# Reading a greasy, charge-edged patch with a nanobody

The surface our binder covers is a greasy patch with charged residues around it. It belongs to a lipid/polyisoprenoid-binding YceI-like domain-containing protein from Polyangiaceae, and the binder is a nanobody. Everything here, structures and outcomes alike, was computed by a structure prediction model; nothing was measured.

Target sequence: MAELNLDPAASRLTLRTRAAGMLARLAHDLELEAKHLRGHARVEGDTWTAELQIPVESLSVAGTLRGERLDPSALSASDRGEIERRVRDEVLRGTQEVKIQASGRTRTRAEVRIVLQGAETRLSAALDTREGPGGALTVSGSCRLSLRDLKIAEIKGPLGAFKIRDDVEVRFDITLRPTST

Starting nanobody: QVQLVESGGGSVQAGGSLRLSCAASGYTGGIYLMGWFRQAPGKEREGVAALLISGGEKYYADSVKGRFTVSLDNAKNTVYLQMNSLKPEDTALYYCAALERRSMIGLSPSDIDYWGQGTQVTVSA

This is the structural model for those sequences.
């Protein structure tokens, strides 16, 4: 049995949102980044469990998207602040953190339970797990998250003329380090 | 305050044409977008066509591209929807809508949306 902690400085999690509808071109496709992740994992052979926490206050706008291309300078500080406020207060409705429970029977696939206040969803994600020096593990992958499955209200633009797509792309690159001594 | 008044609705056979008008009145200097939305019975309201007042960029729902044209008469503060090659599925209550950019109090921009009362378009087979 090995126990590992998430290294926040060497871990990234991003979310990508896309708009749809007639006026979608007036909306921003966005990348958000979660910072100050916390987590703990227990590994016994190929079987493992993990718990992660995402502080909602750490969610920030990384930039706008043109296809897969991130433009980190496209938004003013005022626009970024307003988007971040709406994410915290209107979309996530004052939730302080998102809780994630994950487990697997192999290091190549995760069964994931995401808990957001009074709602939860379950999904599966493929993992690319690599061993590093000192027993460190780097785990990367991506998955699609349904906002509706988390009981998040549909996000509409003015006049209802565009909507944020229900499927949010999540990308992660997590570094776990053994709890020594 | 902005008021929107639609006109030009009616009944027409499939393949026919109608032209809708939407006159805006009141303090219209802050309006930056005007457009048309529609709602068929039992369905959600959907966007049809819109334009930016400055620059004139136009937007269309995929279902109406090539058949409908939105246009603006700046002198009359009036937006038109020319509807050609009408189909029975175009039957709906058509609304004019506008967006106004308001001055911020604090650091957040806000928009105000205005809606007309609607004009019925009925397309018979």
């Amino acid at each position: 049995m090995a126990e590992l902690n998430l290294d926040p400085a060497a871990s990234r999690l991003t979310l990508r949102t896309r708009a749809a509808g007639m006026l979608a071109r007036l909306a921003h496709d966005l990348e958000l980044e979660a910072k100050h992740l916390r987590g703990h994992a227990r590994v016994e052979g190929d079987t493992w469990t993990a718990e992660l926490q995402i502080p909602v206050e750490s969610l920030s706008v990384a930039g706008t998207l043109r296809g897969e291309r991130l433009d980190p300078s496209a938004l003013s500080a005022s626009d970024r602040g307003e988007i971040e406020r709406r994410v915290r207060d209107e979309v996530l409705r004052g939730t302080q953190e998102v809780k994630i429970q994950a487990s697997g029977r192999t290091r190549t696939r995760a069964e994931v339970r995401i808990v957001l206040q009074g709602a939860e969803t379950r999904l599966s994600a493929a993992l690319d797990t690599r061993e590093g020096p000192g027993g460190a593990l780097t785990v990367s992958g991506s998955c699609r998250l349904s906002l509706r499955d988390l009981k998040i209200a549909e996000i509409k633009g003015p006049l209802g003329a565009f909507k944020i797509r229900d499927d949010v792309e999540v990308r992660f690159d997590i570094t776990l380090r053994p709890t020594s001594t | 305050q902005v008021q929107l008044v639609e006109s030009g609705g009616g009944s027409v056979q499939a393949g026919g044409s109608l032209r809708l008008s939407c006159a805006a009145s009141g303090y219209t200097g802050g309006i930056y977008l005007m457009g048309w939305f529609r709602q068929a019975p039992g369905k959600e309201r959907e966007g049809v066509a819109a334009l930016l007042i400055s620059g004139g960029e136009k937007y269309y729902a995929d279902s109406v591209k090539g058949r409908f044209t939105v246009s603006l008469d700046n002198a009359k503060n009036t937006v038109y929807l020319q509807m050609n090659s009408l189909k029975p599925e175009d039957t709906a209550l058509y609304y004019c809508a506008a967006l106004e950019r308001r001055s911020m109090i604090g650091l957040s921009p806000s928009d105000i949306d205005y809606w007309g009362q609607g004009t019925q378009v009925t397309v018979s087979a």

Residues are numbered sequentially along each chain. In the starting model, the target offered L23, R25 and L26 on one side and P158, L159 and A161 on the other. The binder's L33 (CDR1) and Y59 (CDR2) covered the first group, where E57 (CDR2) also formed a salt bridge with R25. L99 and D113 (CDR3), with framework residues F37 and W115, covered the second. This design was the first template; a variant replaced it only by scoring higher.

## L33->A, Y59->W, L99->Q

This variant scored below the template, which stayed. L33 had packed on target L23, Y59 on L23, R25 and L26, and L99 on P158. With the edits, the model no longer settled on a placement. Alanine is smaller than leucine and glutamine is polar, so lost greasy contact may have contributed, but the three edits cannot be separated.

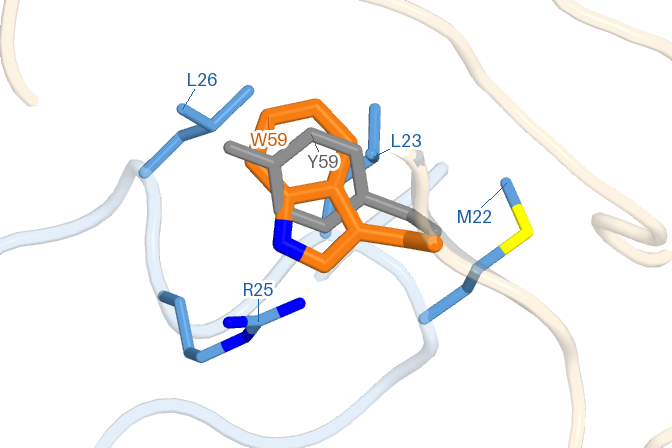
Close-up of Y59->W laid onto the earlier pose: old side chain gray, new one orange, target M22, L23, R25 and L26 blue. Dashes in these pictures mark polar contacts in a single prediction; only those that persist from model to model count as bonds in the text.

## Y59->V, L107->Q, D113->M

The calculation disfavored this set too, and the template was kept. Y59 had its packing on L23, R25 and L26; D113 lay against L159; L107 (CDR3) had no steady partner. Again no dependable pose emerged. Valine lacks tyrosine's aromatic ring, a plausible but unproven part of the loss.

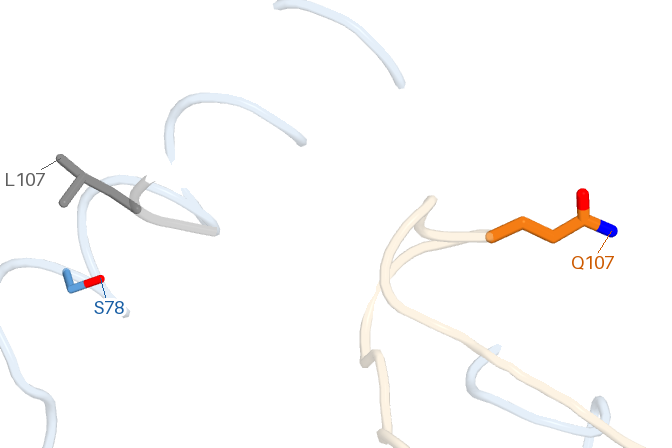
Close-up of L107->Q laid onto the earlier pose, with target S78.

## M104->R, S108->T, D113->T

Here the modelled interface improved, and all three CDR3 edits entered the template. S108 had only brushed target E82; T108 hydrogen-bonded to D79 and packed on it. T113 kept the contact with L159, perhaps more comfortably without aspartate's charge beside a leucine. R104 made only slight contact with S73 and A74. The pose also shifted: I105 reached A74, L107 reached L26, and the backbone of G106 hydrogen-bonded to H28. The gain belongs to the set.

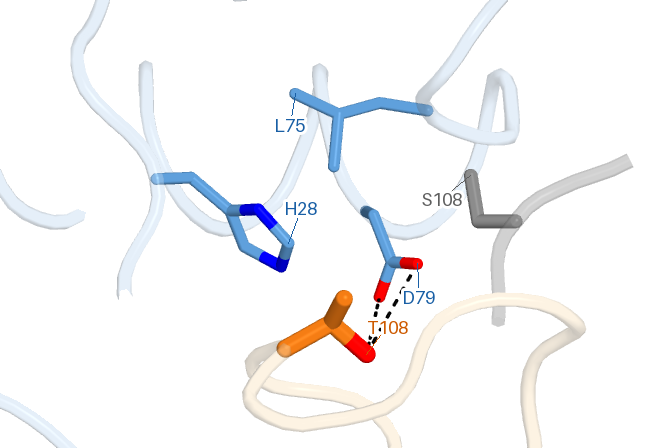
Close-up of S108->T, the old binder laid onto the new pose, with target H28, L75 and D79.

## L52->I, T108->S

This variant scored level with the template, which was retained. In CDR2, I52 packed on target L26 just as L52 had, a swap of one greasy side chain for another. S108 lost the contacts with D79 and merely grazed P158, while the neighboring P109 gained packing on R86. That new contact may have offset the loss.

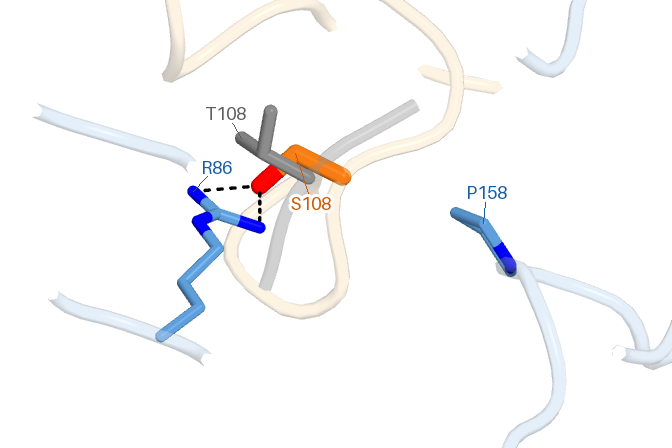
Close-up of T108->S, the old binder laid onto the new pose, with target R86 and P158.

## G106->E, L107->Y, P109->S, Y114->F

The modelled interface deteriorated, and the template stood. That happened despite a busy new residue: Y107 packed on L23, L26, G157, P158 and F162, and its side chain hydrogen-bonded to the backbone of P158, A161 and F162. S109 exchanged packing on E82 and I83 for a hydrogen bond to R86. E106, however, lost the backbone bond to H28 and just touched L26, where a charged side chain suits a greasy neighbor poorly. The framework salt bridge from E44 to K156 also vanished. F114, like Y114, had no steady contact.

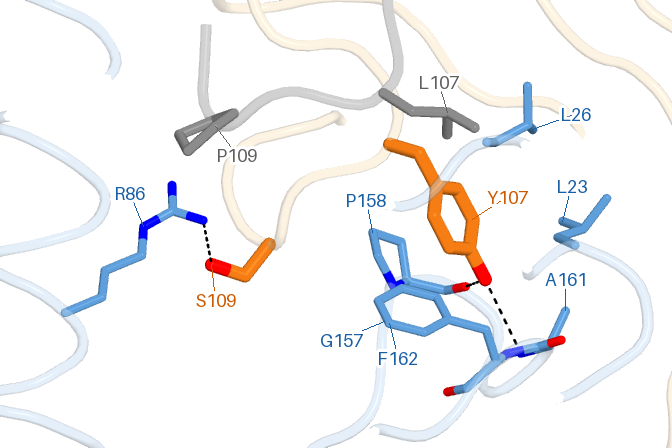
Close-up of L107->Y and P109->S, with target L23, L26, R86, G157, P158, A161 and F162.

## S103->T, P109->D

This pair was expected to hurt, and neither edit was kept. D109 gained a salt bridge with target R86, but sat near E90, which carries the same charge, and gave up P109's packing on E82 and I83. That repulsion may have offset the new attraction. T103 lost S103's light touch on D79, and E44 again lost its bridge to K156.

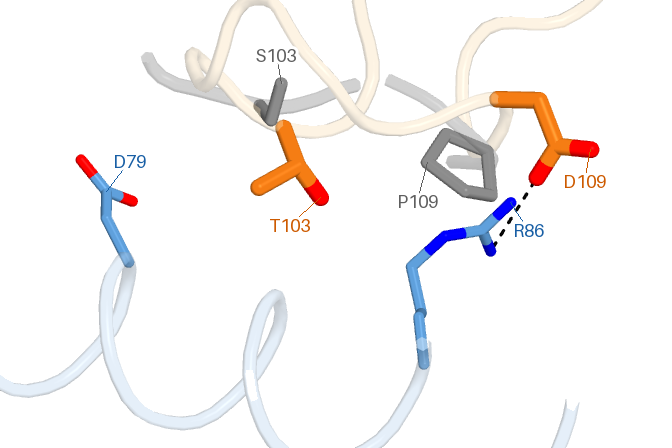
Close-up of P109->D and S103->T, the old binder laid onto the new pose, with target D79 and R86.

## E57->Y, T108->Q

This variant scored far below the template, which remained in place. E57 had paired with R25, and T108 had bonded to and packed on D79. The model found no reliable placement for the new version. Tyrosine carries no negative charge to pair with R25, a reasonable suspect, though T108->Q changed alongside it.

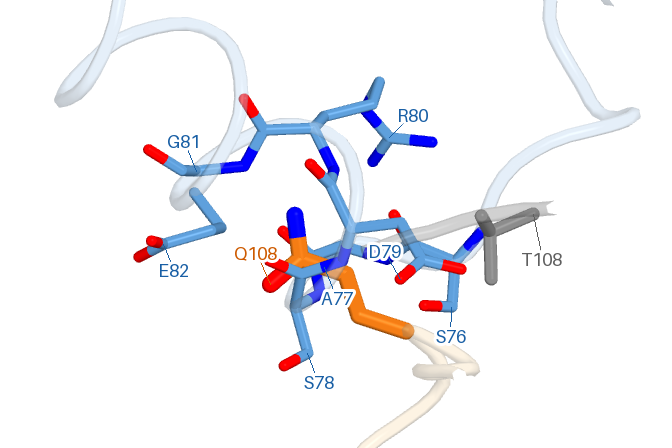
Close-up of T108->Q laid onto the earlier pose, with target S76, A77, S78, D79, R80, G81 and E82.

## S103->T, I105->T, P109->K, Y114->M

The calculation disfavored these four edits, and the template was unchanged. T105 packed on D79 instead of H28 and A74, and K109 packed on R86, where two positive charges are an uneasy match. L107 moved from L26 to I83, and the backbone bonds from G106 and L107 to H28 were lost. T103 and M114 had no steady contact.

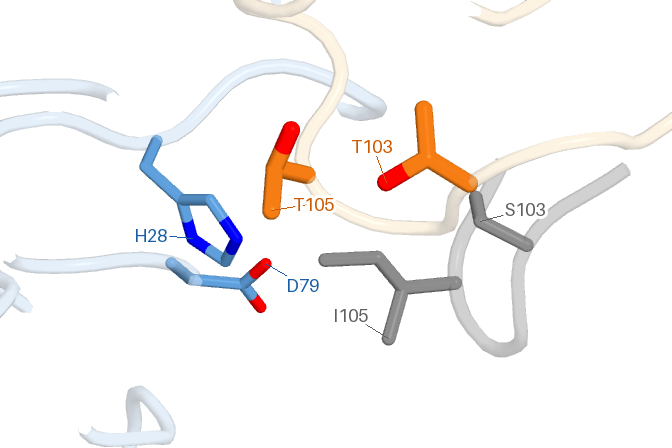
Close-up of I105->T and S103->T, the old binder laid onto the new pose, with target H28 and D79.

## L52->V, G106->L, P109->S, D111->H

This variant scored above the template, and its four edits were carried forward. L106 replaced a backbone bond to H28 with packing on L26, P158 and F162, a greasy side chain meeting greasy partners. H111 packed on P158, where D111 had touched nothing steadily. V52 and S109 made only light contacts, with L26 and E90. The pose shifted, and the backbone of L107 now bonded to R86. E44's bridge to K156 disappeared here as well, so its loss did not always accompany a lower score.

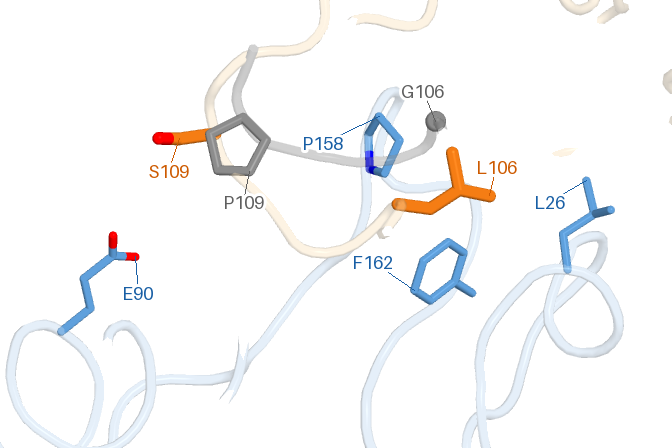
Close-up of G106->L and P109->S, the old binder laid onto the new pose, with target L26, E90, P158 and F162.

## Y32->D, L107->I

The score fell far below the template's, and neither edit was adopted. Y32 (CDR1) had lightly touched L26, while L107 had packed on F162 and I164. No trustworthy pose remained to compare. A charged aspartate near L26 is a likely liability; what L107->I added is unclear.

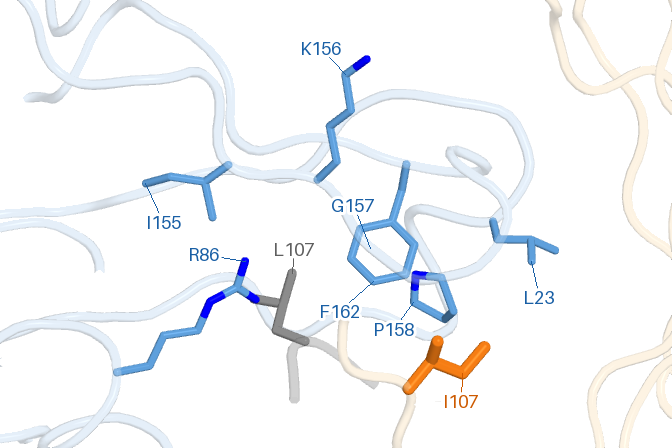
Close-up of L107->I laid onto the earlier pose, with target L23, R86, I155, K156, G157, P158 and F162.

## E57->W, L107->Q, H111->V

This set was strongly disfavored, leaving the template as it was. The edits put at risk E57's salt bridge with R25, L107's packing on F162 and I164, and H111's packing on P158. The model could not place the result confidently. Tryptophan cannot replace glutamate's charge, and glutamine is a polar substitute for leucine, but the blame stays shared.

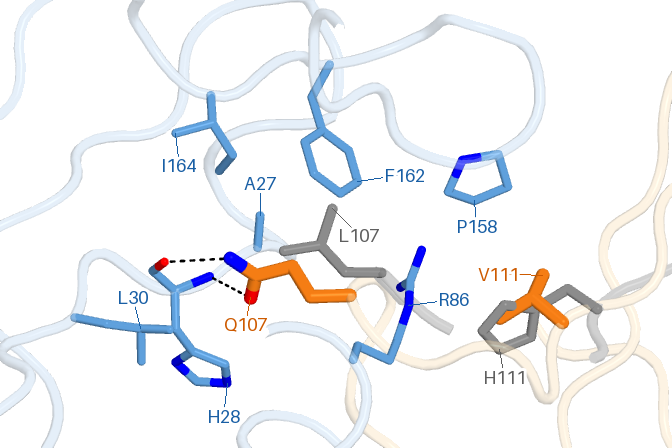
Close-up of L107->Q and H111->V, with target A27, H28, L30, R86, P158, F162 and I164.

## I105->S, S110->G

The modelled interface improved, and both edits joined the template. I105 had packed on D79 and I83. S105 hydrogen-bonded to H28, while its backbone bonded to D79; a small polar side chain suits these polar neighbors. L107 gained packing on H28, L30 and I83, though it lost I164. Neither S110 nor G110 made a steady contact.

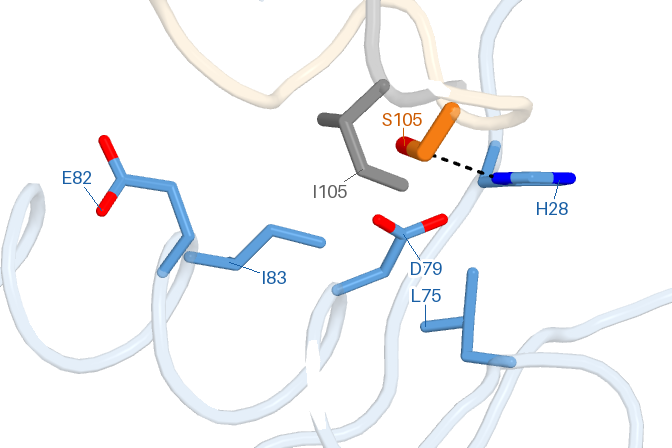
Close-up of I105->S, with target H28, L75, D79, E82 and I83.

## V52->Q, Y59->F, S105->V, L106->V

This variant scored far below the template, which was kept. F59 and V106 retained their predecessors' listed partners, and Q52 still only grazed L26. V105 packed on D79 and I83 but lost both hydrogen bonds, as valine's side chain cannot make one. L107 also lost H28, L30 and I83. These losses fit the drop without isolating its cause.

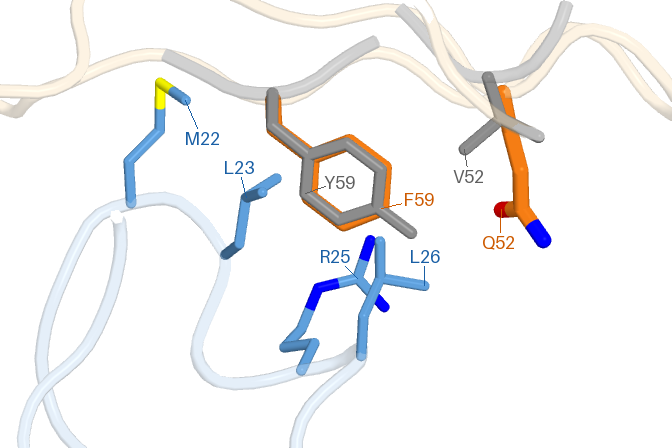
Close-up of Y59->F and V52->Q, with target M22, L23, R25 and L26.

## Y32->F, A98->F

The calculation ranked this pair lower, and the template held. F32 actually packed on L26 more firmly than Y32 had, and F98 touched L159 as lightly as A98. Framework F37 lost its packing on M22. The contacts give no clear reason for the result.

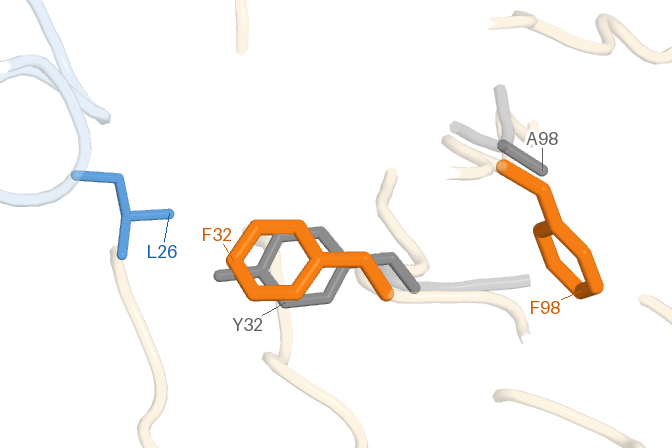
Close-up of Y32->F and A98->F, with target L26.

## S105->T, T113->V

This variant, too, scored below the template, and neither edit was taken up. T105 packed on L75 and D79 but lost S105's hydrogen bonds to H28 and D79, perhaps because threonine is bulkier. V113 kept the packing on L159, and T108 lost its backbone bond to R86.

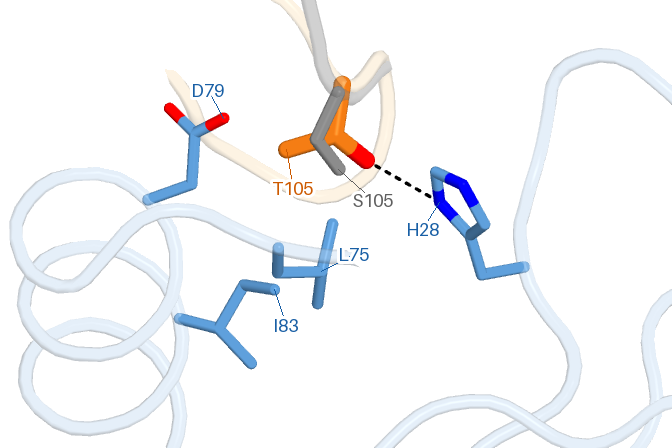
Close-up of S105->T, with target H28, L75, D79 and I83.

## The final design

The best design was therefore the template that took in I105->S and S110->G, on top of the two earlier sets of accepted edits. It scored far above the starting nanobody, with a confidently predicted interface.

Final nanobody: QVQLVESGGGSVQAGGSLRLSCAASGYTGGIYLMGWFRQAPGKEREGVAALVISGGEKYYADSVKGRFTVSLDNAKNTVYLQMNSLKPEDTALYYCAALERRSRSLLTSGHITYWGQGTQVTVSA

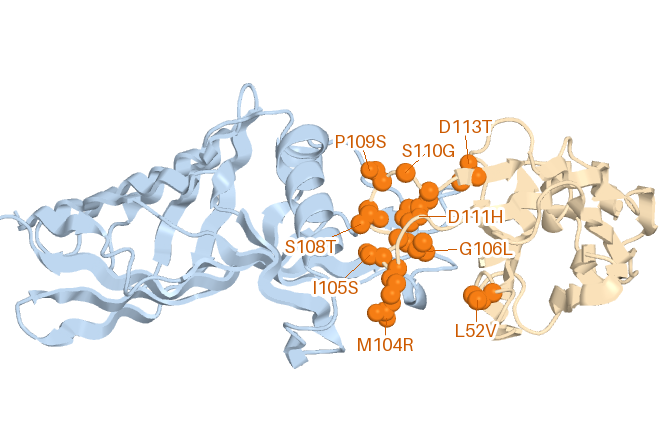
The whole final complex, target pale blue and binder pale orange, with side chains that differ from the start as orange spheres.

## What this target wants from a binder

The predictions favor greasy side chains over the greasy patch: L33 on L23, L99 and L106 on P158, and F37 and W115 on L159. Y59 covers L23, R25 and L26; every replacement tried there lost, always in company. Leucine also looks best at 107, where glutamine, tyrosine and isoleucine all appeared in losing sets.

Near H28 and D79, small and polar is favored. Serine at 105 was in a winning set, while threonine and valine were in losing ones. Threonine at 108 served well, serine scored about level in company, and glutamine came with a large loss. At 113, threonine is preferred to the aspartate, methionine or valine tried there.

Around R86, charge alone was no remedy: aspartate and lysine at 109 both sat in losing sets, while serine appeared in one losing and one winning set. Keeping E57 is prudent, since both aromatic replacements came with large losses, although its bridge to R25 is not among the final design's main contacts. Above all, avoid placing charge against L26, or trading a well-fitted small residue for a bulkier one merely to gain contacts. Most edits came in groups, so these remain predicted preferences, not proven rules.